# Substitutions in a minibinder against a fungal Tudor domain protein

The starting design is a helical, 80-residue minibinder that lays its first helix against the target, a hypervirulence associated Tudor domain-containing protein from Dikarya. All structures and binding outcomes here are computed and would need testing by experiment.

Target sequence: MPEDVKSKGGATIEKGDTVRAPYRGGKHEGQVEQIVTDEKQARNLDAKGASHAPAVVFHDQNNKKVAHKPETVTDVDKE

Starting design: SYLEQYAEFLADDLFDAVVAGDEKELKKLRKDIRKNLKKEEALEALLNAVREKHGRKGKSEFAEIFIINLVRRTSKLVHQ

Folding the sequences together gives this model.
Amino acid sequence: MPEDVKSKGGATIEKGDTVRAPYRGGKHEGQVEQIVTDEKQARNLDAKGASHAPAVVFHDQNNKKVAHKPETVTDVDKE
Amino acid sequence: SYLEQYAEFLADDLFDAVVAGDEKELKKLRKDIRKNLKKEEALEALLNAVREKHGRKGKSEFAEIFIINLVRRTSKLVHQ
């Protein structure tokens, strides 16, 4: 799929990148495992925060699988 | 948007806490709602997120109804 997903800062997010997003006074941080652009796949993700495509999927610092909208994360490796 | 993403995570956290019977986490989640979801738009985003998760793995109708009522009660306290 040639569609790039862009971070909050405009970086192209790639599998393996470290990403970080704020939540409840803390954050979710981890390495991107999956980028989901299909709406049905995104809506059926078994990950906390999953909603609509596109979704950036990673395990956070507490080993919880999360899905974030790309525009809500910072790509730590590229920003 | 940040609001929609926050609402989706908060909804999932609410379901997890209810299923686990984690009263301490529920109290923390209510504090987050009071602190961060003061606008009507924000509360509606959370309620919609809760409704959208109905029928998904581990998200029973009883838990959904409980959560909707909990969110509404918490919202009333903020707006009084």

On binder helix 1, Phe9 sits among target Tyr23, His28, Lys48, Gly49, Val66 and His68, while Gln5 lies against target His68, Lys69 and Thr72. Binder Asp13 forms salt bridges with target Arg24 and Lys48, and Glu25 and Asp32 on helix 2 also pair with that arginine.

Every substitution is in the binder. Each design is made from, and compared with, the working design, meaning the best one so far.

## Gln5 to Glu, Phe9 to Glu, Glu25 to Ile

This design is predicted to bind far worse than the start and cannot be placed reliably on the target. A carboxylate replaces the ring of binder Phe9, Gln5 gains a charge, and Ile25 cannot form the salt bridge to target Arg24. Losing the ring is a plausible cause, though it is not tested alone.

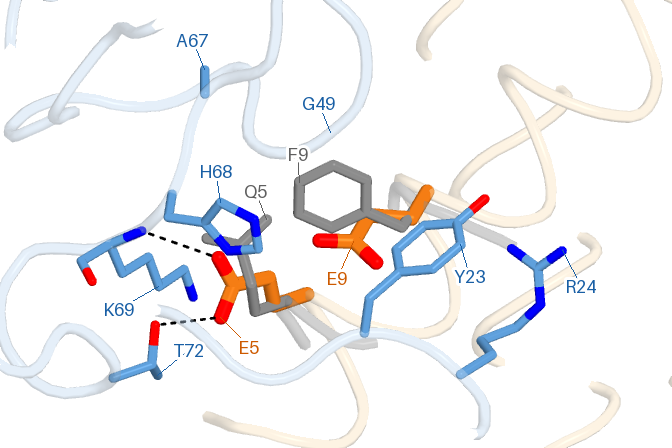
Phe9 to Glu and Gln5 to Glu near target Tyr23, His68 and Lys69, with old side chains gray, new ones orange and target residues blue. Dashes in these pictures mark polar contacts in a single prediction; the description keeps to bonds found in a majority of the models.

## Phe9 to Ser, Asp16 to Thr, Arg56 to Trp

Predicted affinity is much lower. Binder Ser9 only grazes target Lys48 and Gly49, probably leaving the ring's space unfilled, and Thr16 gives up the salt bridge to target Lys48. In a binder loop, Trp56 rests against target Arg43 and Asn44, which apparently does not compensate.

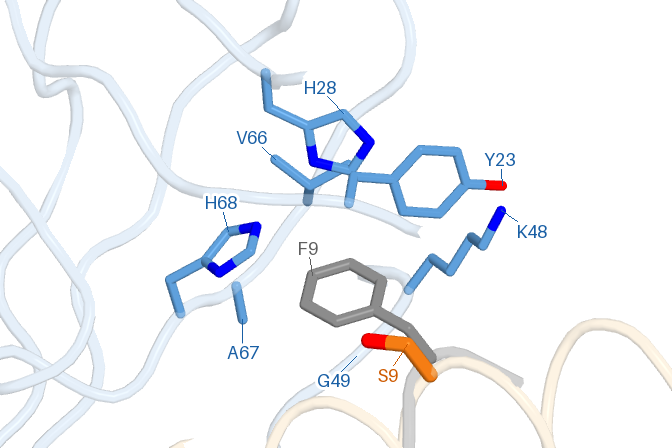
Phe9 to Ser among target Tyr23, His28, Val66 and His68.

## Tyr6 to Asp, Phe9 to Glu, Asp12 to Ser

These helix 1 substitutions come out behind in the prediction. Binder Glu9 hydrogen-bonds to target His68 but lacks the ring's contact with His28 and Val66. Binder Asp6 hardly reaches target Tyr23, while Ser12 keeps the aspartate's contacts, so the lost aromatic rings are the likelier cost.

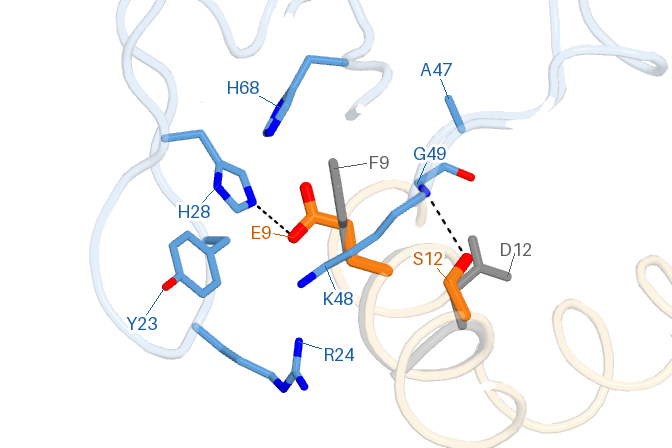
Phe9 to Glu and Asp12 to Ser beside target Tyr23, Lys48, Gly49 and His68.

## Tyr6 to Arg, Leu10 to Ser, Leu29 to Pro

Together these are expected to reduce affinity. Binder positions 6 and 10 lose touch with target Tyr23, and position 29 with target Arg24. Arginine may be unwelcome beside that positive residue, and proline may distort helix 2.

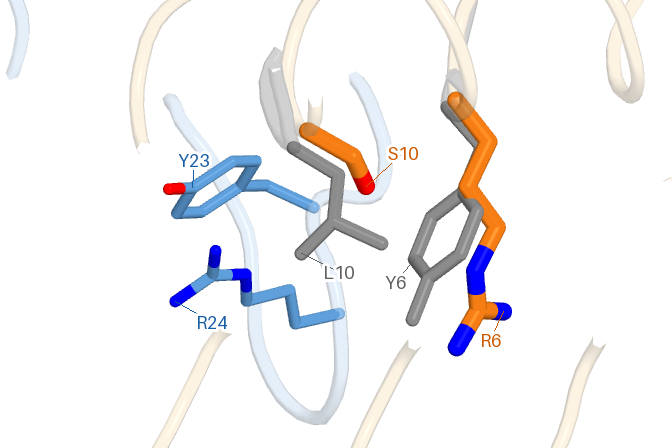
Tyr6 to Arg and Leu10 to Ser with target Tyr23 and Arg24.

## Phe9 to Ser, Asp13 to Glu, Glu25 to Gln

The prediction puts this design far behind, with no dependable binding arrangement. The ring at binder position 9 is again removed. Binder Glu13 keeps its charge on a longer side chain, whereas Gln25 lacks the charge that paired with target Arg24.

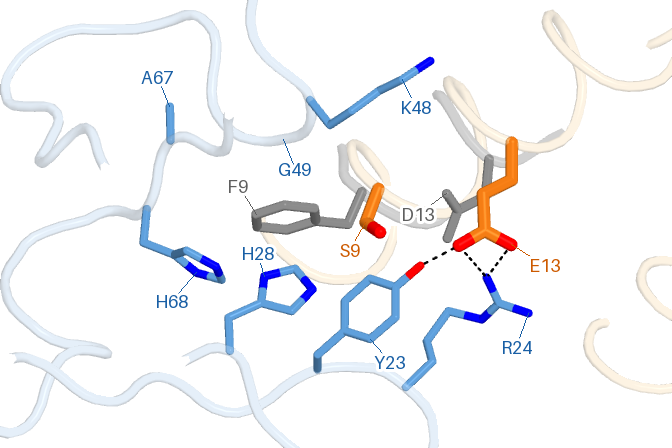
Phe9 to Ser and Asp13 to Glu near target Tyr23, Arg24 and Lys48.

## Phe9 to Asp, Asp13 to Leu, Asp16 to Pro

This combination is predicted to bind far worse, and its position on the target is uncertain. Besides losing its central ring, helix 1 loses the acids that paired with target Lys48. Proline, which has no backbone amide hydrogen, may also weaken the helix.

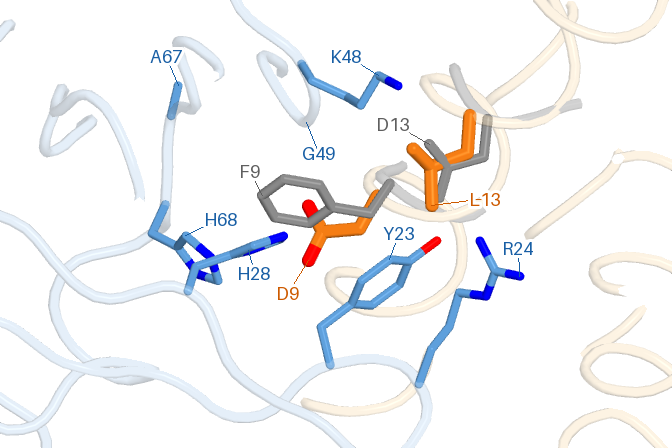
Phe9 to Asp and Asp13 to Leu, laid onto the earlier design's pose, near target Tyr23, Arg24 and Lys48.

## Phe9 to Ile, Asp12 to Pro, Asp32 to Pro

Predicted affinity falls sharply, and no trustworthy complex emerges. Isoleucine is hydrophobic but lacks the flat face of phenylalanine. The prolines replace binder residues that met target Lys48, Gly49 and Arg24, and may disrupt helices 1 and 2, so little can be concluded about isoleucine alone.

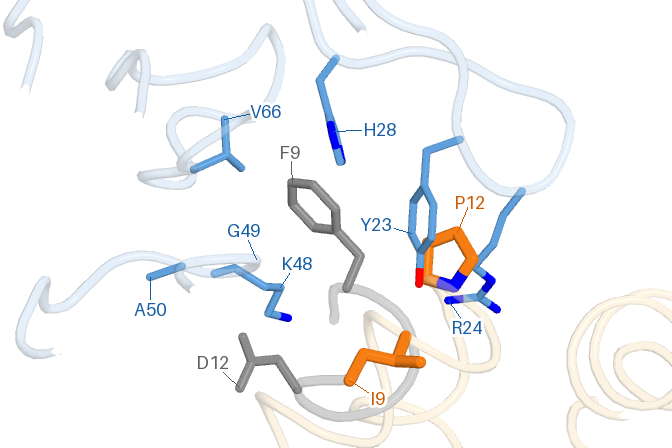
Phe9 to Ile and Asp12 to Pro, laid onto the earlier design's pose, near target Tyr23, Lys48 and Gly49.

## Gln5 to Asp, Glu8 to Phe, Phe9 to His

This design is predicted to bind better and becomes the working design. Binder His9 keeps a ring against target Tyr23, Val66 and His68 while adding hydrogen bonds to His68 and the Ala67 backbone. Binder Asp5 also bonds to target His68, giving up a bond to the Gly49 backbone, and binder Phe8 lies on target Gly49 and Ser51 as the glutamate did.

Histidine plausibly suits this partly polar site because it is both flat and able to hydrogen-bond. The gain belongs to the set, however, since no substitution is isolated.

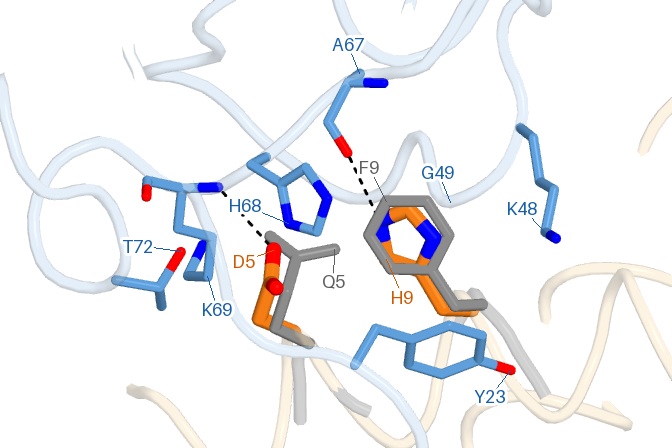
Phe9 to His and Gln5 to Asp with target Tyr23, Ala67, His68 and Lys69.

## Tyr2 to Glu, Ala42 to Gly, Leu43 to Glu

Predicted affinity is higher, and all three substitutions are carried forward. Binder Tyr2 lay against target Pro22 and Thr72; the glutamate stays by Thr72 and forms a salt bridge with target Lys8. That charge pairing may contribute, as may a new contact between binder Phe8 and target His52. Positions 42 and 43 on helix 3 make no lasting target contact.

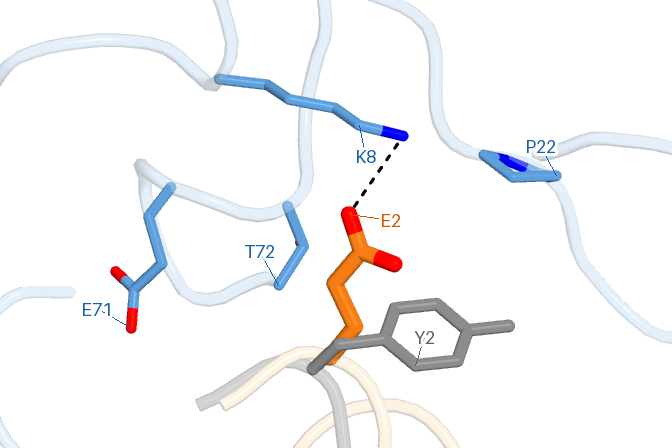
Tyr2 to Glu near target Lys8, Pro22 and Thr72.

## Asn36 to Ile, Glu41 to Gly, Val71 to Ile

This set comes out ahead in the prediction and joins the working design. The positions lie in helix 2, a loop and helix 4, and none consistently touches the target before or after. The contacts do not explain the gain, though an effect on the binder's own fold is possible.

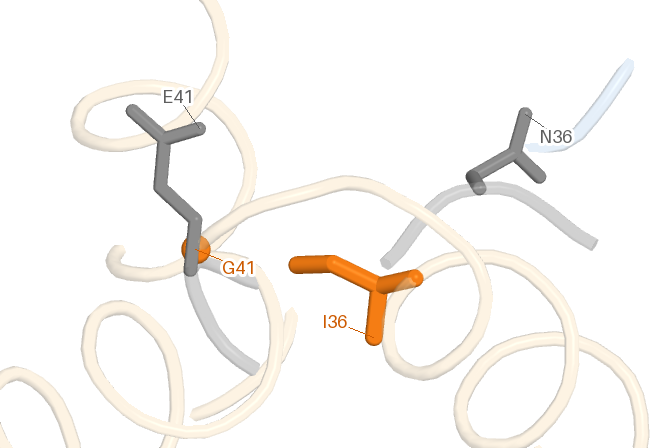
Asn36 to Ile and Glu41 to Gly, with no target residue close enough to draw.

## Asp5 to His, Asp12 to Ser, Glu52 to Asp

These substitutions are expected to reduce affinity greatly. Binder His5 still bonds to target His68 and Thr72 but no longer to the Lys69 backbone. On helix 3, the shorter Asp52 loses target His52, and binder Glu2 also parts from target Lys8. Binder Ser12 keeps its contacts, although removing acids near target lysines may add to the cost.

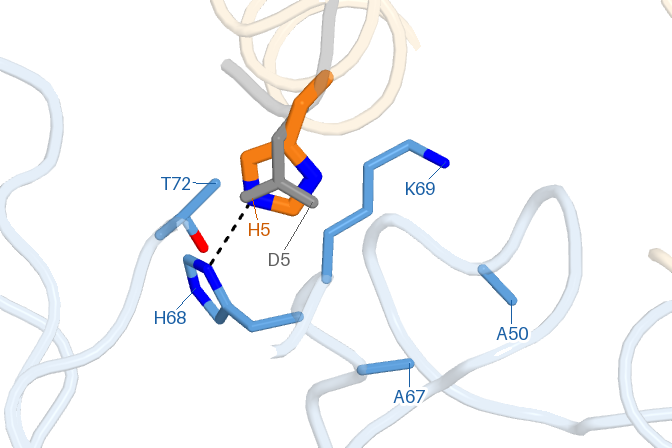
Asp5 to His beside target His68, Lys69 and Thr72.

## His9 to Glu, Asp12 to Glu, Lys59 to Tyr

The design is predicted to bind far worse and finds no reliable placement. Binder position 9 again trades a ring for an acid, the likeliest cause. The longer Glu12 may also fit poorly against target Lys48 and Gly49, while binder Lys59, in a loop, had no stable contact to lose.

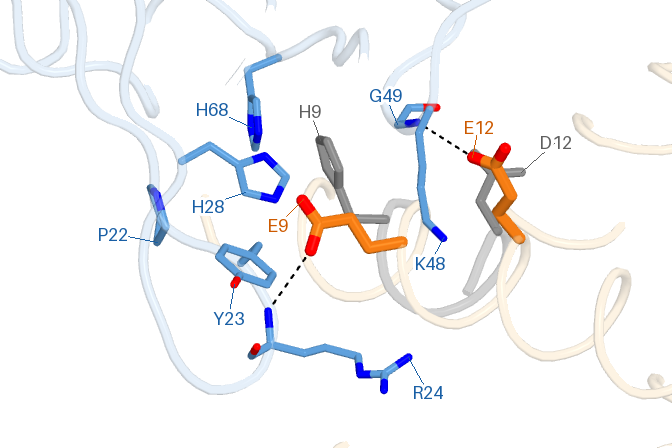
His9 to Glu and Asp12 to Glu near target Tyr23, His28, Lys48 and His68.

## Glu2 to Ile, Asp5 to Asn, Lys53 to Gln

Predicted affinity is about unchanged, and the working design stays. Binder Asn5 keeps hydrogen bonds to target His68 and the Lys69 backbone, suggesting that shape matters more than charge here. Binder Ile2 loses the salt bridge to target Lys8, and Gln53 shifts from target Gly49 and Ser51 to the Ala50 backbone. New contacts from binder Ser1 and Arg56 may offset the losses.

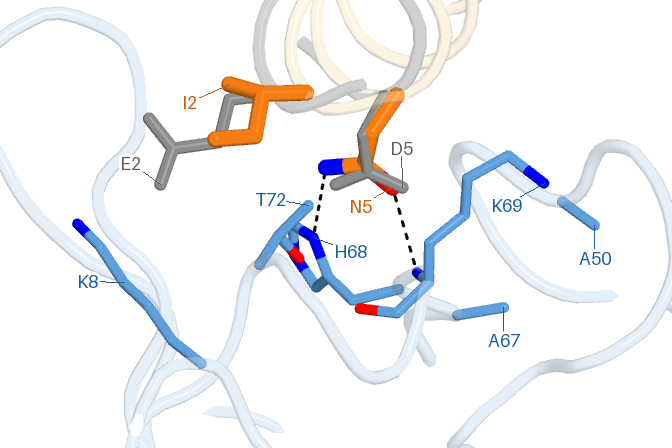
Asp5 to Asn and Glu2 to Ile with target Lys8, His68, Lys69 and Thr72.

## Ser1 to Tyr, His9 to Leu, Arg56 to Gln

This design comes out behind in the prediction. Binder Leu9 still touches target Tyr23 and His28 but cannot supply histidine's hydrogen bonds to Ala67 and His68. Binder Gln56 loses bonds to target Arg43 and Ser51. These losses seem to outweigh the new contact of binder Tyr1 with target Lys69 and Glu71.

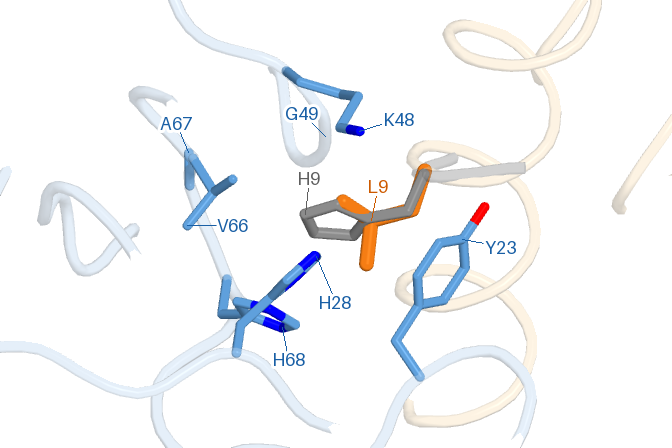
His9 to Leu among target Tyr23, His28, Ala67 and His68.

## Tyr6 to Asp, His9 to Glu, Leu77 to Ala

A large drop in affinity is predicted. Binder Glu9 bonds to target His28 and Lys64 but leaves Val66, Ala67 and His68, while binder Asp6 no longer lies against target Tyr23. New polar contacts appear to be a poor exchange for the rings. Position 77 on helix 4 has no persistent target contact.

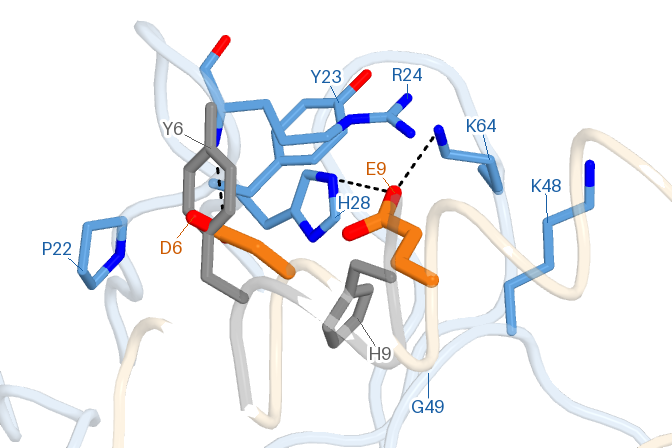
His9 to Glu and Tyr6 to Asp near target Tyr23, Arg24, His28 and Lys64.

## Asp5 to Tyr, Phe8 to Trp, His9 to Asn

Predicted affinity is much lower, and the complex is too uncertain to show new contacts. Tyrosine may be too bulky where binder Asp5 met target His68, Lys69 and Thr72. Binder Trp8 adds further bulk, and Asn9 offers hydrogen bonding without a ring.

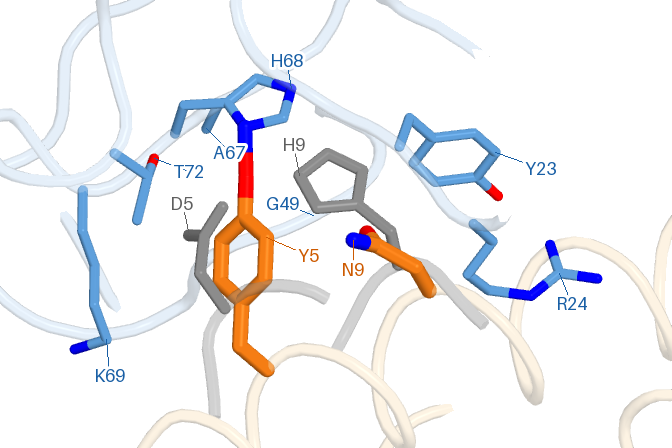
His9 to Asn and Asp5 to Tyr with target Tyr23, His68, Lys69 and Thr72.

## Asp5 to Tyr, Tyr6 to Glu, Arg56 to Asn

The prediction places this design far behind, with no settled position on the target even though binder His9 remains. Crowding at position 5 is again possible. The binder also gives up the ring beside target Tyr23 and the long side chain that reached target Arg43 and Ser51.

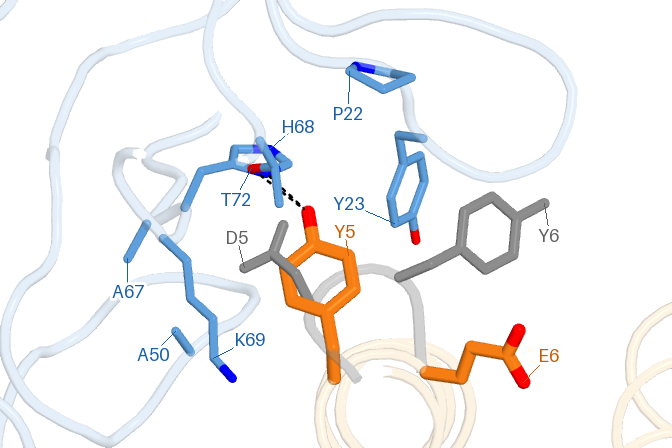
Asp5 to Tyr and Tyr6 to Glu near target Tyr23, His68 and Lys69.

## Leu10 to Ile, Asp12 to Gln, Lys53 to Arg

These substitutions are expected to reduce affinity sharply. Binder Ile10 gains contact with target Tyr23 and Arg24, but binder Gln12 and Arg53 both lose hydrogen bonds to the target Gly49 backbone. Binder His9 also loses touch with target His28 and Val66, suggesting that modest changes nearby can unseat it.

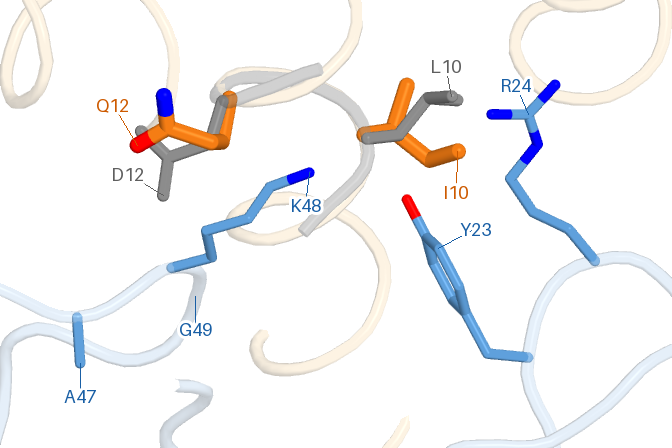
Asp12 to Gln and Leu10 to Ile beside target Tyr23, Arg24, Lys48 and Gly49.

## Glu4 to Tyr, Phe8 to Tyr, Lys53 to Ile

This design is predicted to bind worse. Binder Tyr4 loses contact with target Lys69, and Tyr8 stays on target Gly49 through Ser51 but leaves His52. Binder Ile53 cannot make lysine's side-chain hydrogen bonds to that same loop, so a looser hold there may explain the decline.

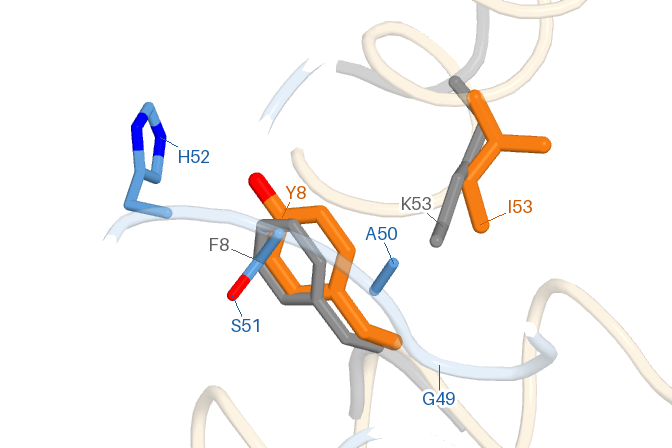
Phe8 to Tyr and Lys53 to Ile with target Gly49, Ala50, Ser51 and His52.

## The final design and what the target favors

The best design overall is the working design completed by Asn36 to Ile, Glu41 to Gly and Val71 to Ile. It also carries Glu2, Asp5, Phe8, His9, Gly42 and Glu43, and is predicted to bind far better than the start, with a confidently modelled interface.

Final design: SELEDYAFHLADDLFDAVVAGDEKELKKLRKDIRKILKKEGGEEALLNAVREKHGRKGKSEFAEIFIINLIRRTSKLVHQ

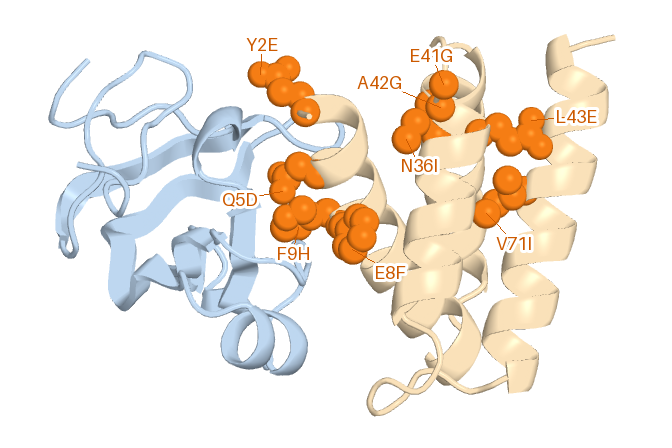
The final complex, with the target pale blue, the binder pale orange and side chains that differ from the start as orange spheres.

The predictions favor an interface carried by binder helix 1, although each preference is inferred from grouped substitutions. Position 9 favors a flat ring among target Tyr23, His28, Val66 and His68, with histidine adding hydrogen bonds. Position 5 suits a compact polar residue, Asp or Asn, that reaches target His68 and the Lys69 backbone. On either side, binder Tyr6 covers target Tyr23, and binder Phe8 covers the target loop from Gly49 to His52, supported by polar residues on helix 3.

Around this core, the favored design sets acids against positive target residues: binder Asp12, Asp13 and Asp16 by target Lys48, and binder Asp13, Glu25 and Asp32 by target Arg24. The pairing of binder Glu2 with target Lys8 appears more dispensable. The predictions argue against non-aromatic residues at position 9, rings at position 5, charged replacements for Tyr6, any tested replacement for Asp12, and prolines in the contacting helices.